Antibody variants against sirohydrochlorin cobaltochelatase

A tyrosine on a β-strand was the landmark of this site on bacterial sirohydrochlorin cobaltochelatase, offering both a ring to pack against and a backbone available for hydrogen bonding. Beside it lay a helical surface of mixed hydrophobic and charged residues. All structures and binding outcomes described here were predicted by computation, and none was measured experimentally.

Target sequence: MKAVILLGHGSRVPGAGKDMGNVAQILKEKYTLDMVKTCHMSRLGPHFPETLAACVSEGANEVIVIPYFLNMGLHIRLDIPEMMQAEAEKYPDIKIIYGKHLGYDDSFADIIKKELTNLLN

Starting antibody Fv: VH: EVQLVQSGAEVKKPGSSVKVSCKASGGDFDQHSISWVRQAPGQGLEWMGGIYPIAEIANYAQKFQGRVTITADESTSTAYMELSSLRSEDTAVYYCARSELFSTLLDSWGQGTLVTVSS VL: NFMLTQPHSVSESPGKTVTISCTRSSGSITDTYVYWYQQRPGSAPTTVIYRNDKRASGVPDRFSGSIDSSSNSASLTISGLKTEDEADYYCQSYDRSHKAIVFGGGTKLTVL

In silico complex, binder last:
Amino acid sequence: MKAVILLGHGSRVPGAGKDMGNVAQILKEKYTLDMVKTCHMSRLGPHFPETLAACVSEGANEVIVIPYFLNMGLHIRLDIPEMMQAEAEKYPDIKIIYGKHLGYDDSFADIIKKELTNLLN
Amino acid sequence: EVQLVQSGAEVKKPGSSVKVSCKASGGDFDQHSISWVRQAPGQGLEWMGGIYPIAEIANYAQKFQGRVTITADESTSTAYMELSSLRSEDTAVYYCARSELFSTLLDSWGQGTLVTVSS
Amino acid sequence: NFMLTQPHSVSESPGKTVTISCTRSSGSITDTYVYWYQQRPGSAPTTVIYRNDKRASGVPDRFSGSIDSSSNSASLTISGLKTEDEADYYCQSYDRSHKAIVFGGGTKLTVL
Repeated sequence: MKAVILLGHGSRVPGAGKDMGNVAQILKEKYTLDMVKTCHMSRLGPHFPETLAACVSEGANEVIVIPYFLNMGLHIRLDIPEMMQAEAEKYPDIKIIYGKHLGYDDSFADIIKKELTNLLN
Repeated sequence: EVQLVQSGAEVKKPGSSVKVSCKASGGDFDQHSISWVRQAPGQGLEWMGGIYPIAEIANYAQKFQGRVTITADESTSTAYMELSSLRSEDTAVYYCARSELFSTLLDSWGQGTLVTVSS
Repeated sequence: NFMLTQPHSVSESPGKTVTISCTRSSGSITDTYVYWYQQRPGSAPTTVIYRNDKRASGVPDRFSGSIDSSSNSASLTISGLKTEDEADYYCQSYDRSHKAIVFGGGTKLTVL
């Protein structure tokens, strides 16, 4: 079974991450993915260790991790692989695939245009 | 069937720089890390640093911080190591080696590149 | 970084058993996996043991790896020594705090 984890930065605000959770639900439903979970690097949970453990306990043997970041600084770019290495050692039979963070995409301009249209009225 | 092919031997003067290339074939370049390991004549293996190409981030051994730069070009599946301010004690064979992205096992090695630093 | 200390050289007769030690100077040997590499003259290293005690593909079962947390060390054991086992052997581990790969100093095995 394959699992997808969207990995966000994190927030101290209770209920933060609702937007990433909405994206995860759409991915699961529209693209018929077996398992899509969300977690955070820091602050309020869930965090990567407990989320990976949940994927494994629910039958995943392959986990695709996608950083849910528009921008990634130097420390985050190294911190994610290091965190994932430490967790991967706990589950040597689980294949972990690392996706590129969100970065540039023309669709982000479309999203911004929707807001601009409202404001430029 | 993974192969790492390195650039040829180089002779350099003290104070100059060298840049060694490492072209990977076979497998998924983005799902691996590349390390650079050197070996002076008659000496042991010394890790210099490595790169996670998909995350576009390199990490360096403290001894080499400030003198070594490791980069990668995903479009050509090639990693590079540049060592500056060369000294005679930098004379060594320089290896690139590959790991699965979240493993520290160096499971494939290039053929090595001899860099000789002499006046 | 911590250091991994190996004997500089070991020797033993064909058919006998040799053990090469790899002692970690600070922190626990069990913090991260230990790997073992064989290197013949003029060649790049090749994997013998991965994840403490697993043999790499094509490695004879007379090669084994082990961990001893009480002595804070790893060991590579080669039984039924053959002249083809004559090589340099390196242990490797990982320093999480410095995010660095650490090699042992290497051991020259002579089979006489």

Binder residues carry the label HC (heavy chain) or LC (light chain), and unlabelled residues, such as that tyrosine, Y98, belong to the target. Numbering runs sequentially along each chain and follows no antibody scheme. Each mutant was made from, and compared with, the best design up to that point, called the parent.

Mutant 1. With HC Y52I + HC F102R, the binder was predicted to hold the target less firmly. In the parent, HC Y52 in CDR-H2 rested on L78 and P81, while HC F102 in CDR-H3 spanned helix and strand, touching P81, M84, Q85, I96 and Y98. The mutant could not be placed reliably, so its contacts were unknown. A charged arginine probably suited that largely nonpolar patch poorly, though losing the HC Y52 ring may also have mattered.

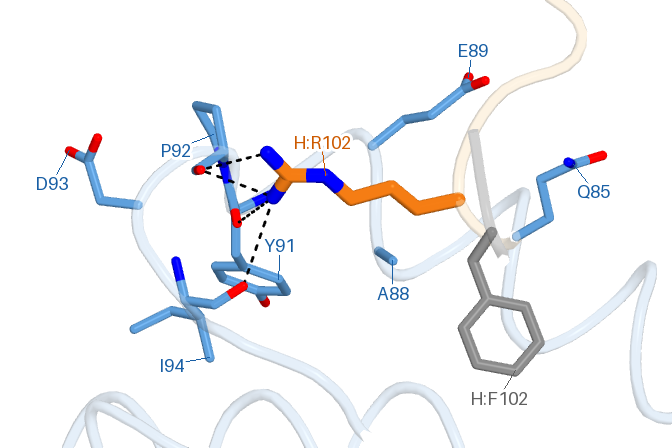
HC F102R, with the old side chain in gray, the new one in orange and target residues, including Q85, A88, E89 and P92, in blue. Throughout, dashed lines are the polar contacts of just the one model drawn; some don't hold up in repeat predictions, and the text doesn't count them.

Mutant 2. With HC A55D + HC F102L installed, the design was expected to prove an inferior binder. HC A55 in CDR-H2 had made a backbone hydrogen bond to R77, but no dependable pose showed what became of it. Leucine kept HC position 102 hydrophobic while giving up the broad aromatic face, and aspartate added a charge that is costly to bury. Either could have been responsible, and neither was kept.

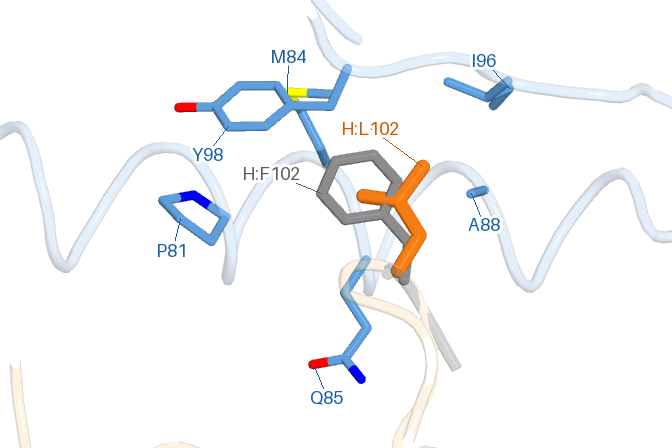
HC F102L among target residues P81, M84, Q85, I96 and Y98.

Mutant 3. The sequence containing HC F102R + LC K99D was computed to bind the target more loosely. LC K99 in CDR-L3 had lain against L78 and E82 and formed a salt bridge with D79. Aspartate there would plausibly be repelled by those two acids. However, the pose was again uncertain and the HC F102 ring was also gone, so the cost of reversing the charge could not be separated out.

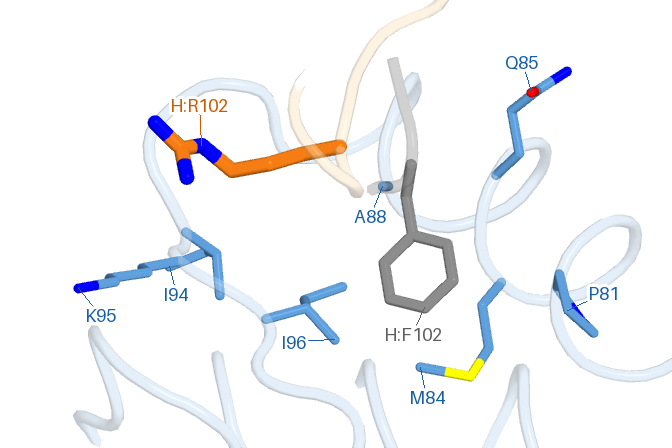
HC F102R, overlaid on the parent's pose, with target residues P81, M84, Q85 and I96.

Mutant 4. Against the target, the HC Q31Y + HC F102T variant was predicted to perform worse than the parent. HC Q31 in CDR-H1 had hydrogen-bonded to the backbone of Y98. Tyrosine might not reproduce that geometry, and threonine was probably too small and polar to stand in for phenylalanine, but no trustworthy pose was available to check either idea. The starting design remained the parent.

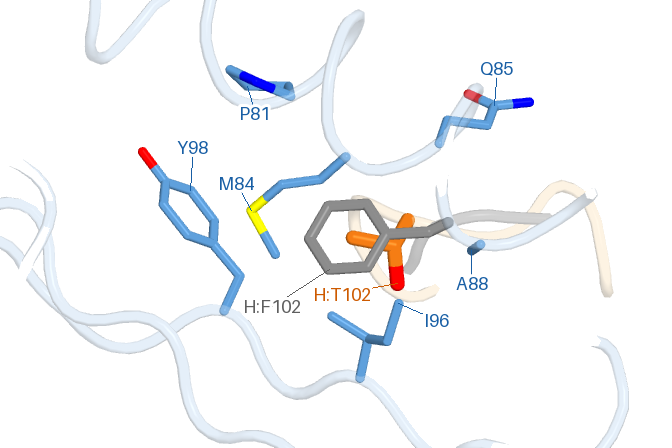
HC F102T beside target residues P81, M84, Q85, I96 and Y98.

Mutant 5. Under HC D30L, the modelled interface with the target became stronger. This CDR-H1 position only grazed K100, whether it held aspartate or leucine, so the contacts did not explain the gain. One possibility is that the aspartate lost some hydration on binding without earning a salt bridge in return. HC D30L was carried forward.

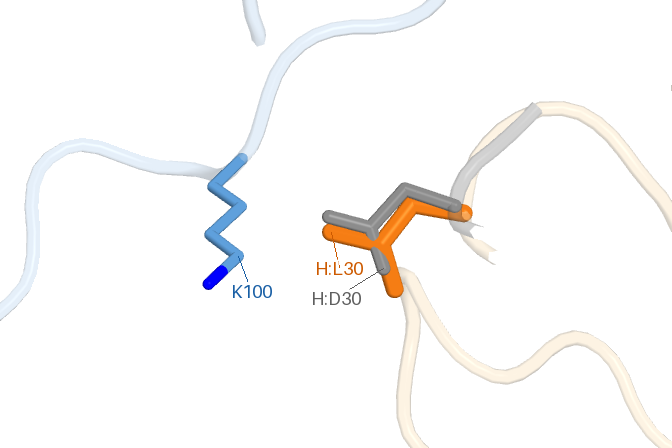
HC D30L near target residue K100.

Mutant 6. With HC N59V + LC Y33I, the binder was predicted to hold the target about as firmly. HC V59 in CDR-H2 leaned on L78 as the asparagine had. LC I33 in CDR-L1 still touched E89 but lacked the tyrosine's hydrogen bond to its backbone, which LC R51 now bonded instead. LC R96 gained a salt bridge with E82, while LC K99 lost its bridge to D79 and LC Y94 its packing against Q85. These exchanges seemed to cancel, and the parent was retained.

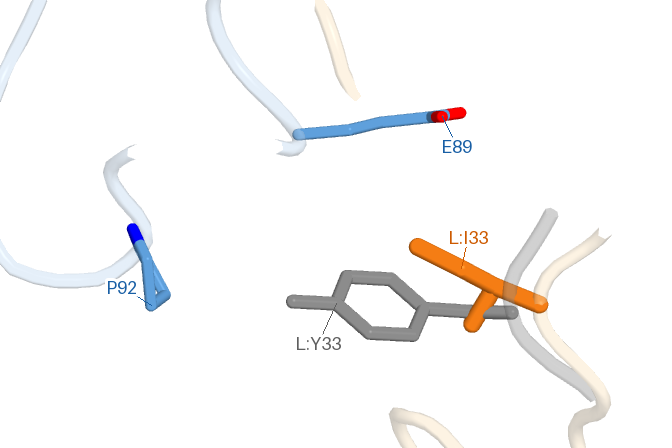
LC Y33I with target residues E89 and P92.

Mutant 7. With HC E56D + LC T32S installed, the design was expected to be an inferior binder. HC E56 in CDR-H2 had formed a salt bridge with R77, which aspartate, one methylene shorter, scarcely reached. LC position 32 only brushed E89 before and after. The lost bridge was the likelier cause, although neither replacement was tested alone, and both were dropped. Conserving a charge does not necessarily conserve its contact.

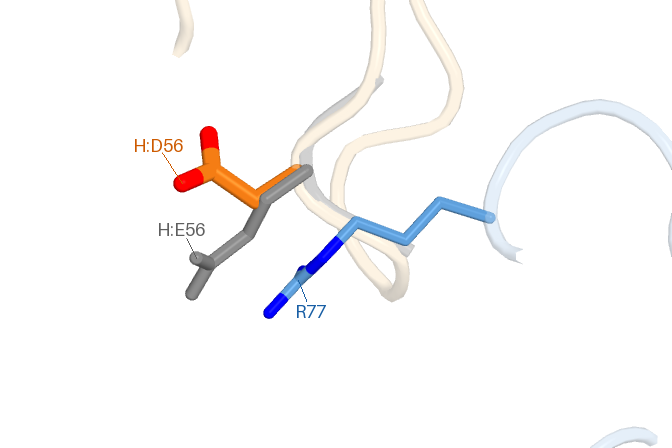
HC E56D next to target residue R77.

Mutant 8. The sequence containing HC I57V + LC K99R was predicted to bind the target more tightly. HC V57 in CDR-H2 stayed against R77 and L78 but no longer reached L74. LC R99 kept the L78 contact and the D79 salt bridge while losing the packing against E82, and HC N59 drew away from L78. These losses did not account for an improvement, though arginine's broad guanidinium group may have paired better with D79. Both replacements entered the parent.

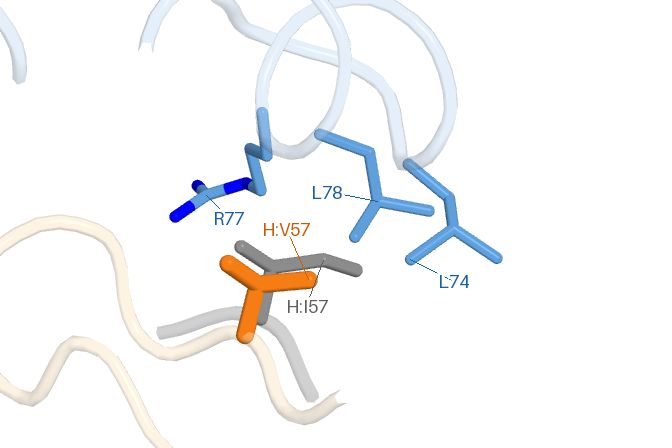
HC I57V alongside target residues L74, R77 and L78.

Mutant 9. Against the target, the LC Y33K variant was computed to perform roughly on par with the parent. The tyrosine had packed against E89 and hydrogen-bonded to its backbone, whereas lysine made only glancing contact. Together with mutant 6, this suggested that the tyrosine's contacts were worth little or were easily compensated. The parent kept LC Y33.

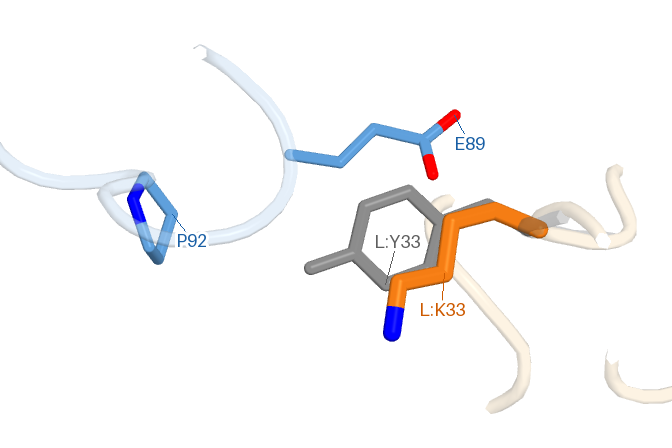
LC Y33K near target residues E89 and P92.

Mutant 10. Under HC A55L + HC L101I, the predicted interface became stronger. HC L55 preserved the backbone hydrogen bond to R77 and extended onto I80, P81 and Y98, a hydrophobic surface that alanine had not reached. HC I101 in CDR-H3 met Y98 as the leucine had, and LC R99 came into contact with E82. The extra burial at HC position 55 was the most visible explanation, although its share was not isolated. Both replacements were carried forward.

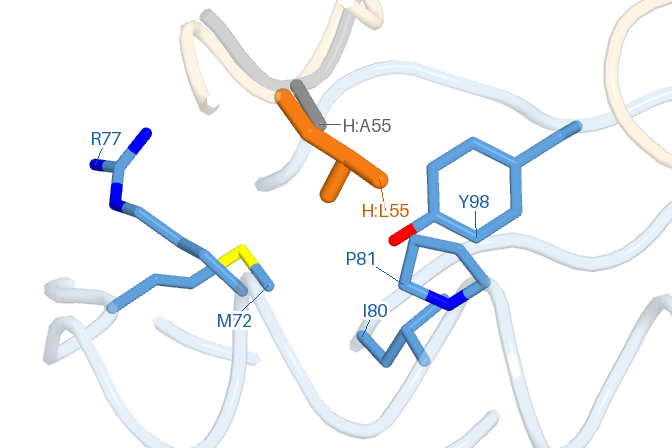
HC A55L among target residues R77, I80, P81 and Y98.

Mutant 11. With HC L55F, the binder was predicted to hold the target less firmly. Phenylalanine kept the leucine's contacts and added M72. Elsewhere, HC L30 settled against K100, and salt bridges formed from HC E56 to R77 and from LC R96 to E82, but HC I101 came off Y98 and LC R99 off E82. The ring may have been too bulky, shifting its neighbours at a cost that the new contacts did not repay. Leucine stayed.

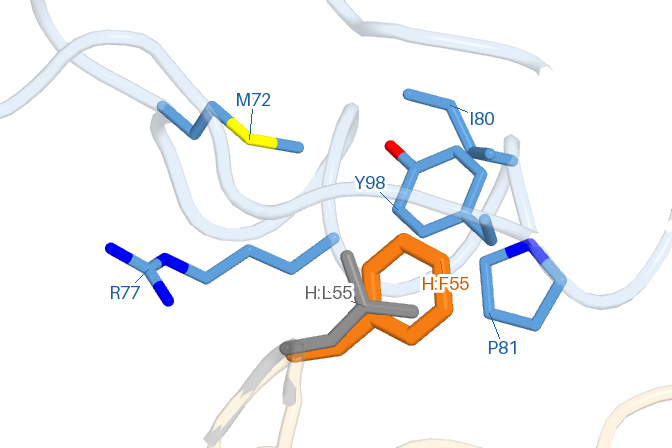
HC L55F with target residues M72, R77, I80, P81 and Y98.

Mutant 12. With HC N59F + HC F102Y installed, the design was expected to prove a far inferior binder. HC position 59 hardly met L78 in either form. In this parent, HC F102 lay against P81, M84, Q85 and Y98, whereas tyrosine kept only M84 and shifted toward A88 and I96. A hydroxyl is costly to bury without a partner, which may have displaced the ring, though the bulk of HC F59 could also have contributed. The parent was unchanged.

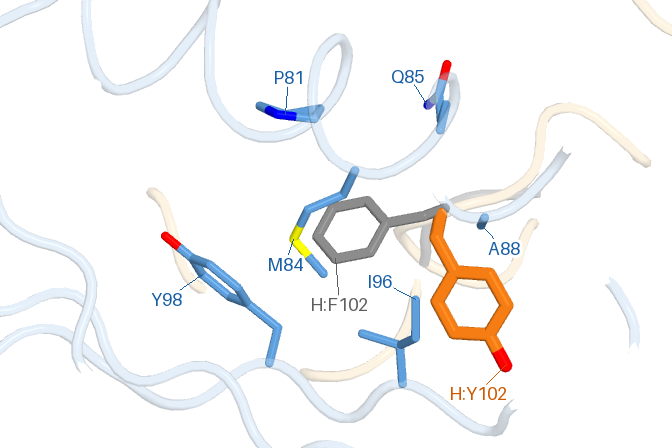
HC F102Y amid target residues P81, M84, Q85, A88, I96 and Y98.

Mutant 13. The sequence containing HC F102I + LC R99Y was computed to bind the target far more loosely. HC I102 likewise held M84 but traded P81, Q85 and Y98 for A88 and I96. LC Y99 still touched L78 and E82, but made a hydrogen bond to D79 in place of the salt bridge, and HC L55 lost I80. New packing of HC N59 on L78 and LC R96 on E82, plus a backbone hydrogen bond from HC I101 to Q85, evidently did not compensate. Both replacements plausibly hurt, and neither was kept.

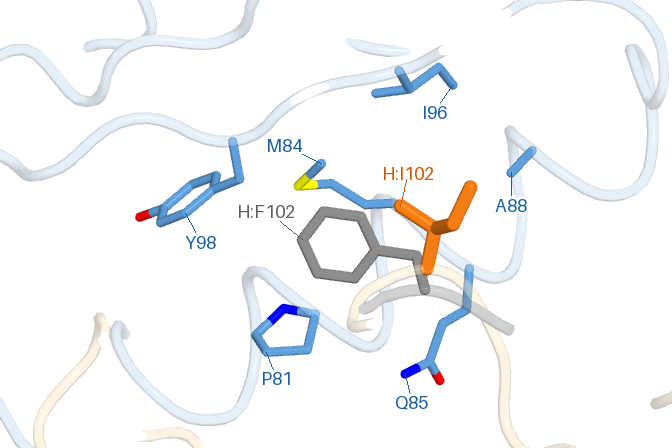
HC F102I beside target residues P81, M84, Q85, A88, I96 and Y98.

Mutant 14. Against the target, the HC I101V + LC Y94N variant was predicted to perform worse than the parent. HC V101 lost Y98 and found no stable partner. LC Y94 in CDR-L3 had hydrogen-bonded to E82 and packed against E82 and Q85, whereas asparagine offered only a hydrogen bond to Q85. LC R99 also slipped off E82. Both smaller side chains probably left useful surface uncovered, and the parent stood.

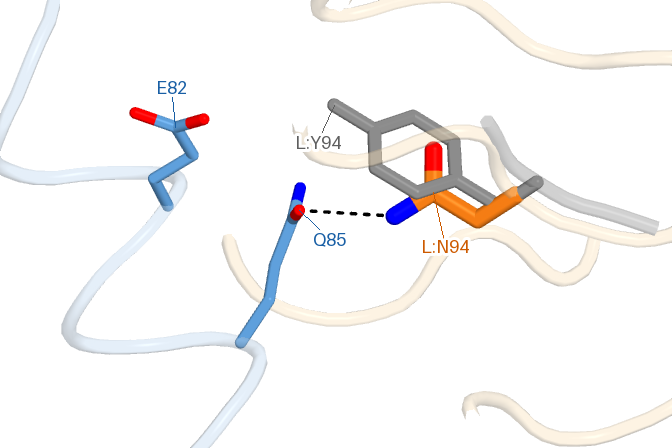
LC Y94N with target residues E82 and Q85.

The best design overall was mutant 10, which carried HC D30L + HC A55L + HC I57V + HC L101I + LC K99R. It was predicted to bind far better than the starting design, and its interface was modelled with confidence.

Final sequence: VH: EVQLVQSGAEVKKPGSSVKVSCKASGGDFLQHSISWVRQAPGQGLEWMGGIYPILEVANYAQKFQGRVTITADESTSTAYMELSSLRSEDTAVYYCARSEIFSTLLDSWGQGTLVTVSS VL: NFMLTQPHSVSESPGKTVTISCTRSSGSITDTYVYWYQQRPGSAPTTVIYRNDKRASGVPDRFSGSIDSSSNSASLTISGLKTEDEADYYCQSYDRSHRAIVFGGGTKLTVL

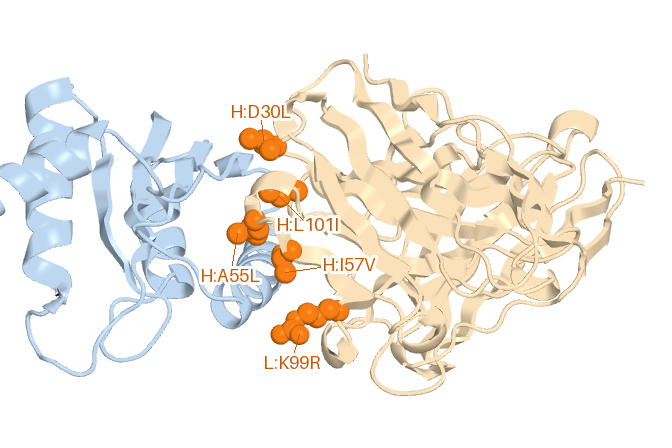
The whole final complex, with the target in pale blue, the binder in pale orange and the side chains that differ from the start as orange spheres.

The predictions favored a hydrophobic core covering P81 and Y98, with phenylalanine at HC position 102, leucine at HC position 55 and an aliphatic residue long enough to reach Y98 at HC position 101. Around that core, the preferred design had HC Q31 bonded to the strand, HC Y52 and HC V57 on the helical surface, tyrosine at LC position 94 against E82 and Q85, and a positive charge at LC position 99 facing D79. Leucine was preferred to aspartate at HC position 30, while LC position 33 was tolerant. The predictions argued against enlarging HC L55 to phenylalanine and, from paired replacements only, against shortening HC E56, HC I101 or LC Y94. The most consistent warning concerned HC F102: although it was never changed alone, every mutant that replaced it was predicted to bind worse.